# Designing a minibinder against a ribonuclease P protein

A helical phenylalanine, set among many arginines, is the most distinctive residue of this site on the ribonuclease P protein component from Actinomycetota.

Target sequence: MIGRLGTRGDFDALRRHGQRARSGPLQLQFLASVSTPRSTRVGYAIGRSVGNAVIRNRTRRRLRSIMTDLSSSESLLPCGDYLIRVQPAASQATFTELKDWTQTMLSDLKARS

Starting binder sequence: MDRFDRYYDRYNDEYSDEAVRILRERGVTDEDEIEEIIVFALLGAAAEAERLDSEDFDLEAALNA

Predicted complex (target, then binder):
């Protein structure tokens, strides 16, 4: 089950210590879980430049769906805190493109750990 | 949409342009760095607003955190 990043401390830790990846219009910051039980929490940072509230909410929902699908397996989505940051072009992308970029970033993070 | 998301979206709409201006006045010119500073400042502010159930927001303090 995917939880929500929600505290200032969580965001501070992710910024300072998180691993980083970028693919297409997406950026990802990740900090592996050390908690017991291990958990996965995701935040979506979609700024005003991406579009109005309708466009931002649609983009958020699509990325949430991708992350939920990947969470079925720890080998696909390792437990930890994730922040997905979005550049404007993501709102124009297909679902398949968003998924491919997300999987590319996750592969990059695994190669470095 | 939960309260965190509503705070974050509102702060983005209301404060993002001013935040860019402040950071550029401070000499930050890299677009990726500007975006990161603003993203984390507004995420942190939204988290505090949800925790405190308060709409008080200080942009300068958020950008300095």
């Amino acid at each position: 089950m995917i939880g929500r990043l929600g505290t200032r401390g969580d965001f501070d830790a992710l910024r300072r210590h998180g691993q980083r990846a970028r693919s297409g219009p997406l950026q990802l910051q990740f900090l592996a879980s050390v908690s017991t039980p291990r958990s996965t929490r995701v935040g979506y940072a979609i700024g005003r430049s991406v579009g109005n509230a309708v466009i931002r909410n649609r983009t958020r929902r699509r990325l949430r769906s991708i992350m939920t699908d990947l969470s079925s397996s720890e080998s696909l989505l390792p437990c930890g805190d994730y922040l997905i940051r979005v550049q404007p072009a993501a709102s124009q992308a297909t679902f398949t493109e968003l998924k491919d970029w997300t999987q590319t970033m996750l592969s990059d993070l695994k190669a470095r750990s | 949409m939960d309260r965190f998301d509503r705070y974050y979206d509102r702060y983005n709409d209301e404060y993002s342009d001013e935040a860019v201006r402040i950071l550029r006045e401070r000499g930050v010119t890299d677009e990726d760095e500007i975006e990161e500073i603003i993203v984390f400042a507004l995420l942190g502010a939204a988290a505090e607003a949800e925790r405190l159930d308060s709409e008080d927001f200080d942009l300068e303090a958020a950008l300095n955190a």

The starting design rests F4, F40 and L43 against that phenylalanine, target F11, while its acidic side chains pair with the surrounding arginines. All structures and binding outcomes here are computed, not measured. Mutations are in the binder, and each mutant is compared with the reference, the best design so far.

## 1. Position 39

V to I at position 39 is predicted to be neutral. Both side chains, on helix 2, only graze target A45 and R85, so the added methylene finds no new contact. The reference stays.

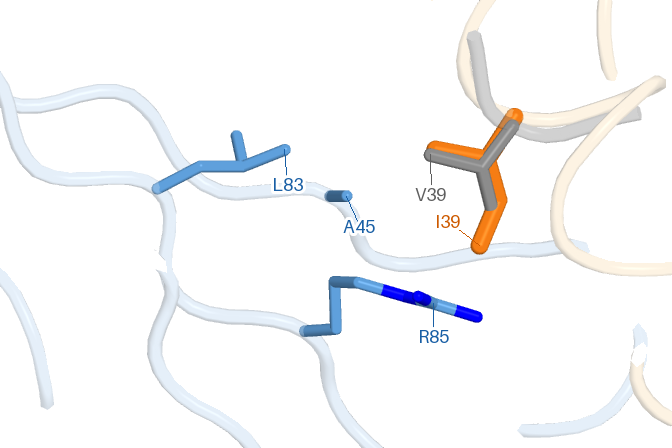
V to I at position 39 near target A45, L83 and R85, with the old side chain gray, the new one orange and target residues blue. Dashes in these pictures mark polar contacts in a single prediction; the description keeps to bonds found in a majority of the models.

## 2. Positions 36 and 48

E to D at positions 36 and 48 gives what is expected to be a stronger binder. The shorter acid at 36 keeps its salt bridges to target R15, R20 and R85, though it stops packing against R85. At 48, also on helix 2, a glancing contact with target R8 becomes a salt bridge, and the backbone of binder G44 hydrogen-bonds to the same arginine. Better engagement of R8 may explain the gain, but neither mutation is isolated. This mutant becomes the reference.

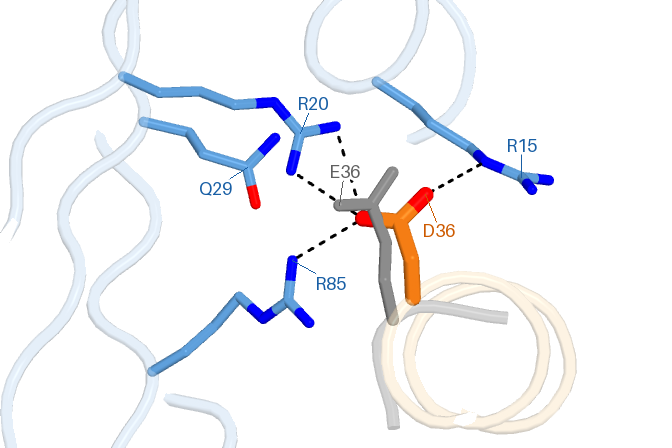
E to D at position 36, with target R15, R20, Q29 and R85.

## 3. Positions 5, 36 and 40

D to G at position 5, D to W at 36 and F to W at 40 are together predicted to be tolerated. Glycine gives up a salt bridge from helix 1 to target R60, and W36 trades three salt bridges for packing on target R20, Q27 and R85. W40 keeps the phenylalanine's contacts and adds target L14, while binder D32 pairs with target R85. Gains may offset losses, and the reference is unchanged.

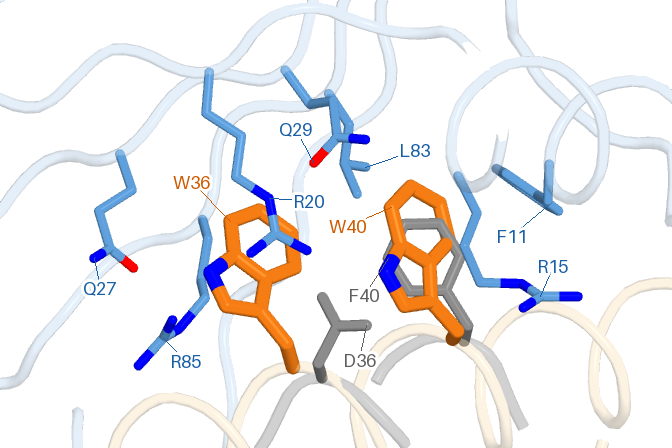
F to W at position 40 and D to W at 36, with target F11, R15, R20, Q27, Q29, L83 and R85.

## 4. Positions 2, 40 and 43

D to P at position 2, F to M at 40 and L to Y at 43 are predicted to be severely damaging. Proline loses the salt bridge to target R4. M40 retains only target R15, dropping F11, Q29 and L83, while Y43 keeps target F11 but exchanges A45 and L83 for G43. Binder D36 also loses two salt bridges. A disrupted hydrophobic centre is a plausible cause, and the mutations are discarded.

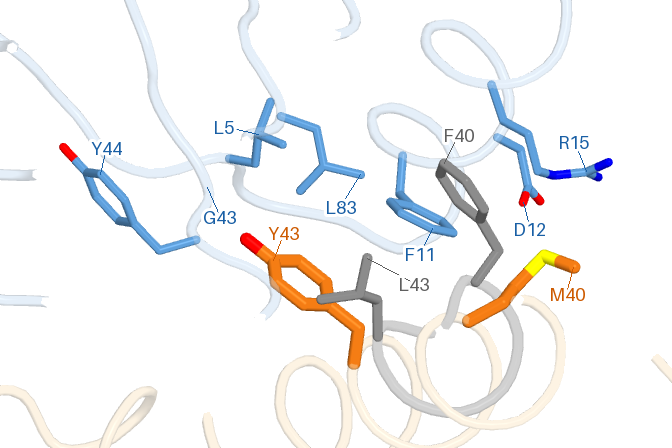
F to M at position 40 and L to Y at 43, with target residues including F11, R15, G43 and L83.

## 5. Position 54

S to N at position 54 is expected to make no real difference. Neither polar side chain in this loop makes a lasting target contact. Serine stays.

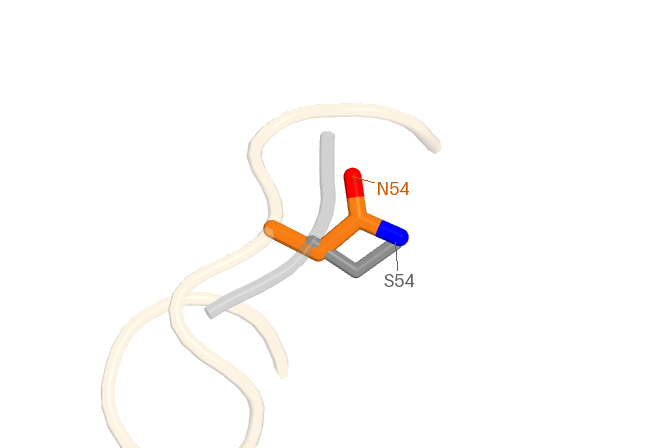
S to N at position 54, with no target residue close enough to draw.

## 6. Position 51

Binding is predicted to be unaffected by R to S at position 51. Removing a positive charge might seem useful against a basic target, but neither residue at this helix 2 position engages it steadily. Arginine is retained.

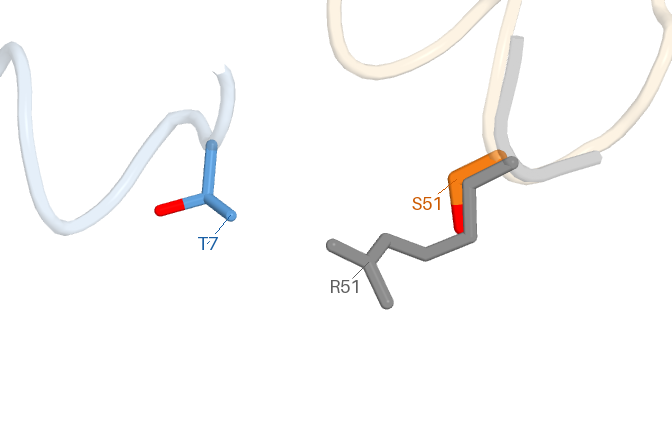
R to S at position 51, with target T7.

## 7. Positions 4 and 8

F to N at position 4 with Y to F at 8 is expected to hurt. On helix 1, the ring that packed on target F11 gives way to a small amide that only brushes R4 and F11. Binder F8 still packs on target A45, but binder N12 loses its hydrogen bond to the target I46 backbone. Either the missing ring or the missing hydroxyl could be responsible, and neither mutation is kept.

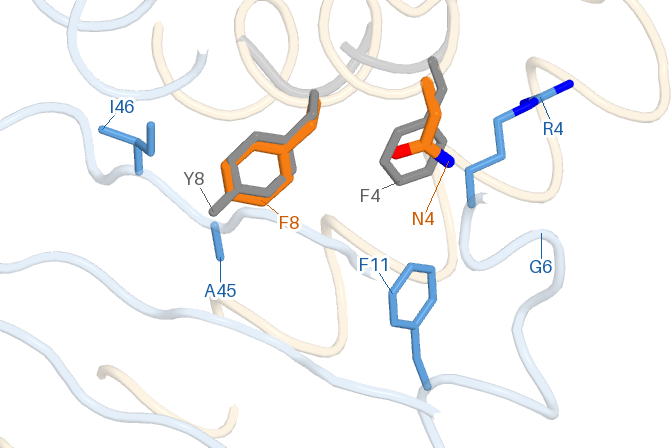
Y to F at position 8 and F to N at 4, with target R4, G6, F11, A45 and I46.

## 8. Positions 40 and 51

F to T at position 40 and R to E at 51 yield what is expected to be a weaker binder. Threonine touches target F11, D12 and R15 but no longer reaches Q29 or L83, and binder D36 loses its bridge to target R15. Position 51 still makes no steady contact, so the lost ring is the likelier cause. The reference stands.

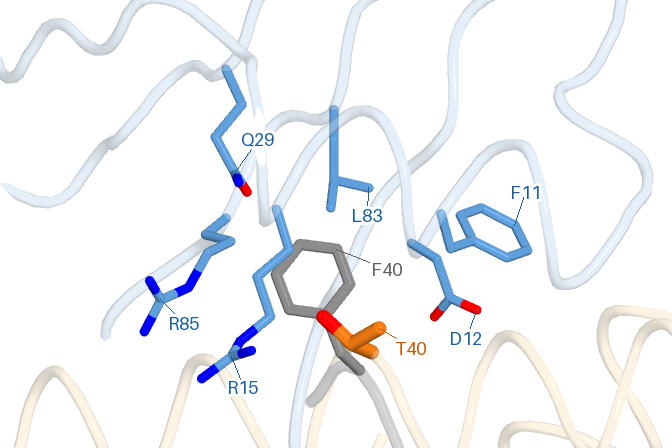
F to T at position 40, with target F11, D12, R15, Q29, L83 and R85.

## 9. Position 39

V to T at position 39 is predicted to be beneficial. Valine packs on target R85 in the reference, whereas threonine only skims A45 and R85. Binder N12 trades its hydrogen bond to target I46 for packing on G47. These contacts do not explain the gain. The mutant is the new reference.

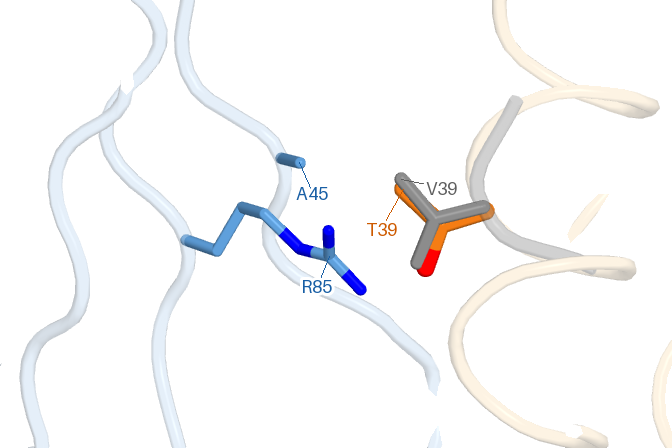
V to T at position 39, with target A45 and R85.

## 10. Position 11

Y to F at position 11 is predicted to be neutral. This helix 1 residue has no persistent target contact with or without its hydroxyl. Tyrosine stays.

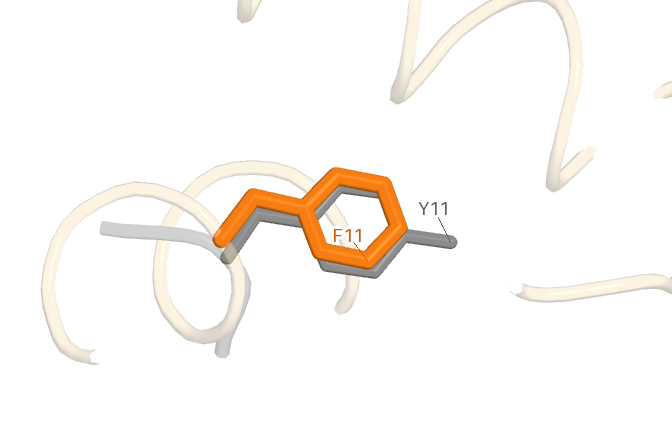
Y to F at binder position 11, with no target residue near enough to show.

## 11. Positions 39, 53 and 57

T to I at position 39, D to E at 53 and F to L at 57 are expected neither to help nor to hurt. Isoleucine turns a marginal contact with target R85 into packing, while the two loop positions remain unengaged. Binder R24 comes close to the like charge of target R48, which could offset any benefit. None is carried forward.

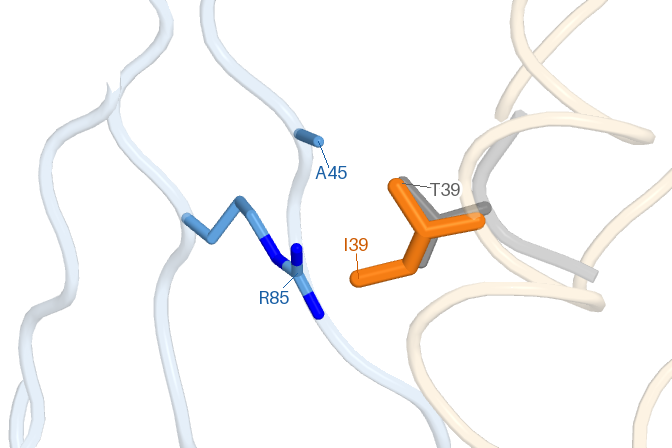
T to I at position 39, with target A45 and R85.

## 12. Positions 2, 39 and 47

D to N at position 2, T to S at 39 and A to V at 47 are jointly predicted to improve binding. N2 gives up the salt bridge to target R4, and S39 remains marginal. Where A47 packed only on target T7, the branched valine covers G6, T7 and F11. Binder D32 also gains a hydrogen bond to target Q27 and a salt bridge to R85. Fuller packing at 47 may contribute, though it is not tested alone. All three enter the reference.

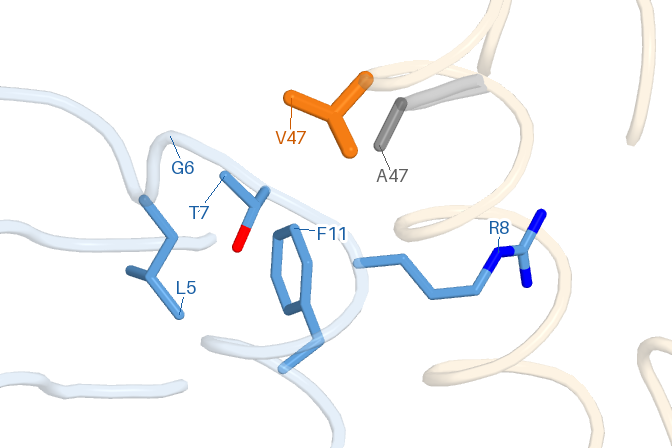
A to V at position 47, with target L5, G6, T7, R8 and F11.

## 13. Position 65

A to Q at position 65 is predicted to be tolerated. The terminal alanine grazes target D12 and R15, and the longer glutamine packs on R15 without evident benefit. The reference is unchanged.

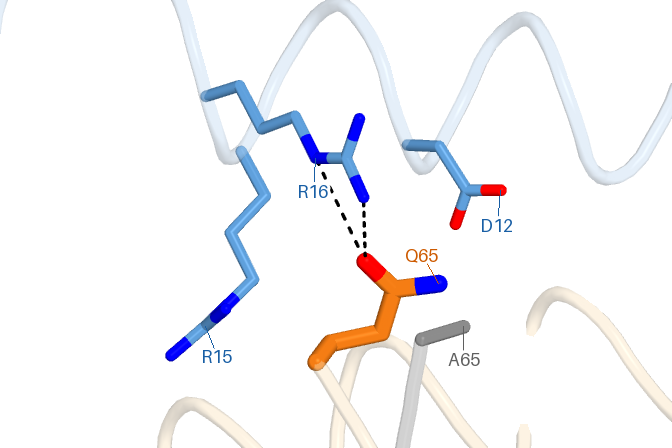
A to Q at position 65, with target D12, R15 and R16.

## 14. Positions 13, 36 and 43

D to E at positions 13 and 36, with L to V at 43, is predicted to be strongly deleterious. E13 keeps the bridge to target R56 and adds a backbone hydrogen bond with R48, but binder D9 loses R56. E36 holds target R20 and R85 while losing R15 and Q29. V43 keeps target F11 and swaps A45 for L83. The charges are unchanged, so side-chain length probably matters, although the cost cannot be assigned to one position. The mutant is dropped.

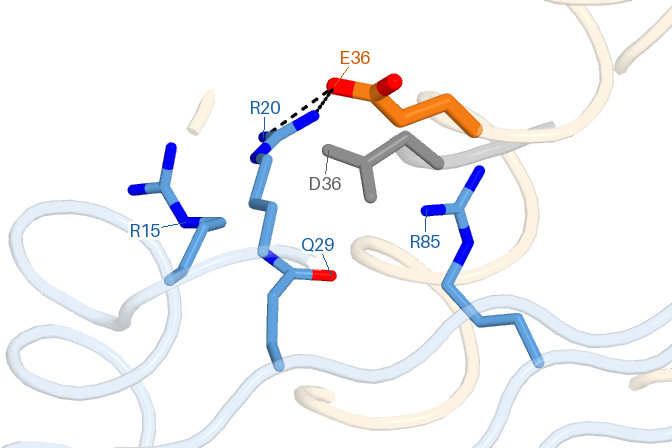
D to E at position 36, with target R15, R20, Q29 and R85.

## 15. Position 48

D to R at position 48 is expected to give a much weaker binder. Aspartate packs against target R8 and forms a salt bridge with it, whereas arginine makes no stable contact. The reversal removes an ion pair and probably adds repulsion. Aspartate stays.

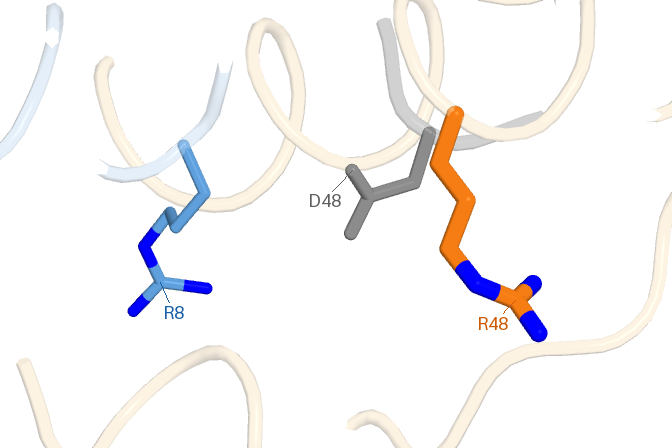
D to R at position 48, with target R8.

## 16. Positions 35 and 41

E to Q at position 35 with A to D at 41 is predicted to impair binding greatly. The neutral amide cannot keep the salt bridge to target R85, and D41, like alanine, merely brushes target R8. Binder D32 also loses its links to target R22, Q27 and R85. This acidic stretch of helix 2 seems to loosen, though either mutation could be the cause. Both are discarded.

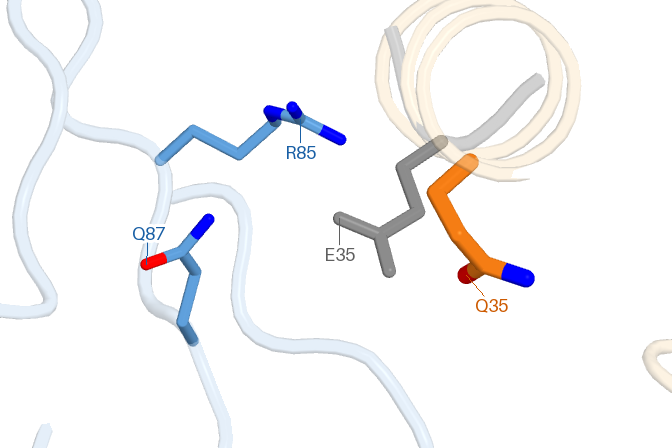
E to Q at position 35, with target R85 and Q87.

## What the target wants from a binder

The best design is mutant 12, expected to be a much stronger binder than the start. It carries N2, D36, S39, V47 and D48.

Final binder sequence: MNRFDRYYDRYNDEYSDEAVRILRERGVTDEDEIEDIISFALLGAAVDAERLDSEDFDLEAALNA

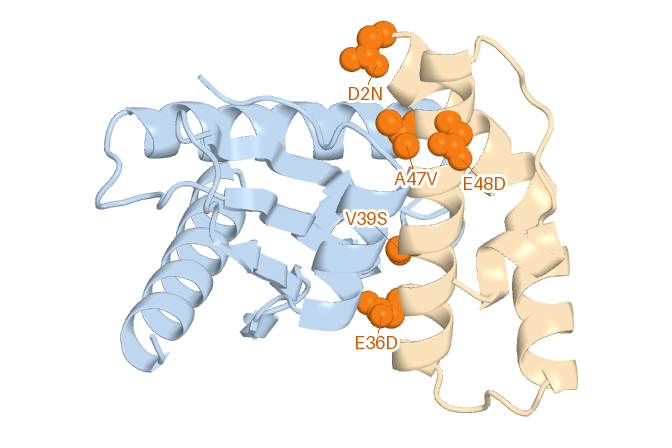
The final complex, with the target pale blue, the binder pale orange and side chains that differ from the start as orange spheres.

The predictions favor a hydrophobic centre on target F11: a large aromatic at binder position 40 that also reaches target Q29 and L83, leucine at 43 and valine at 47. On helix 1, F4 and Y8 are worth keeping as a pair.

Around this centre, they favor acids facing arginines. The clearest case is binder D48 against target R8. Binder D32, E35 and D36 converge on target R85, with D36 also reaching R15 and R20. Binder D5, D9, D13 and D17 line up with target R64, R60, R56 and R48, and binder E50 pairs with target R4. Not every bridge appears essential, since those at 2, 5 and 36 are lost in combinations with no predicted net cost.

Position 39 leans toward a small hydroxyl-bearing residue, for unclear reasons, while single substitutions at 11, 51, 54 and 65 make little predicted difference. The models argue most directly against a positive charge at 48. From combined mutations, they also caution against a non-aromatic residue at 40, replacing L43, lengthening the acids at 13 and 36, and neutralising E35 while adding an acid at 41.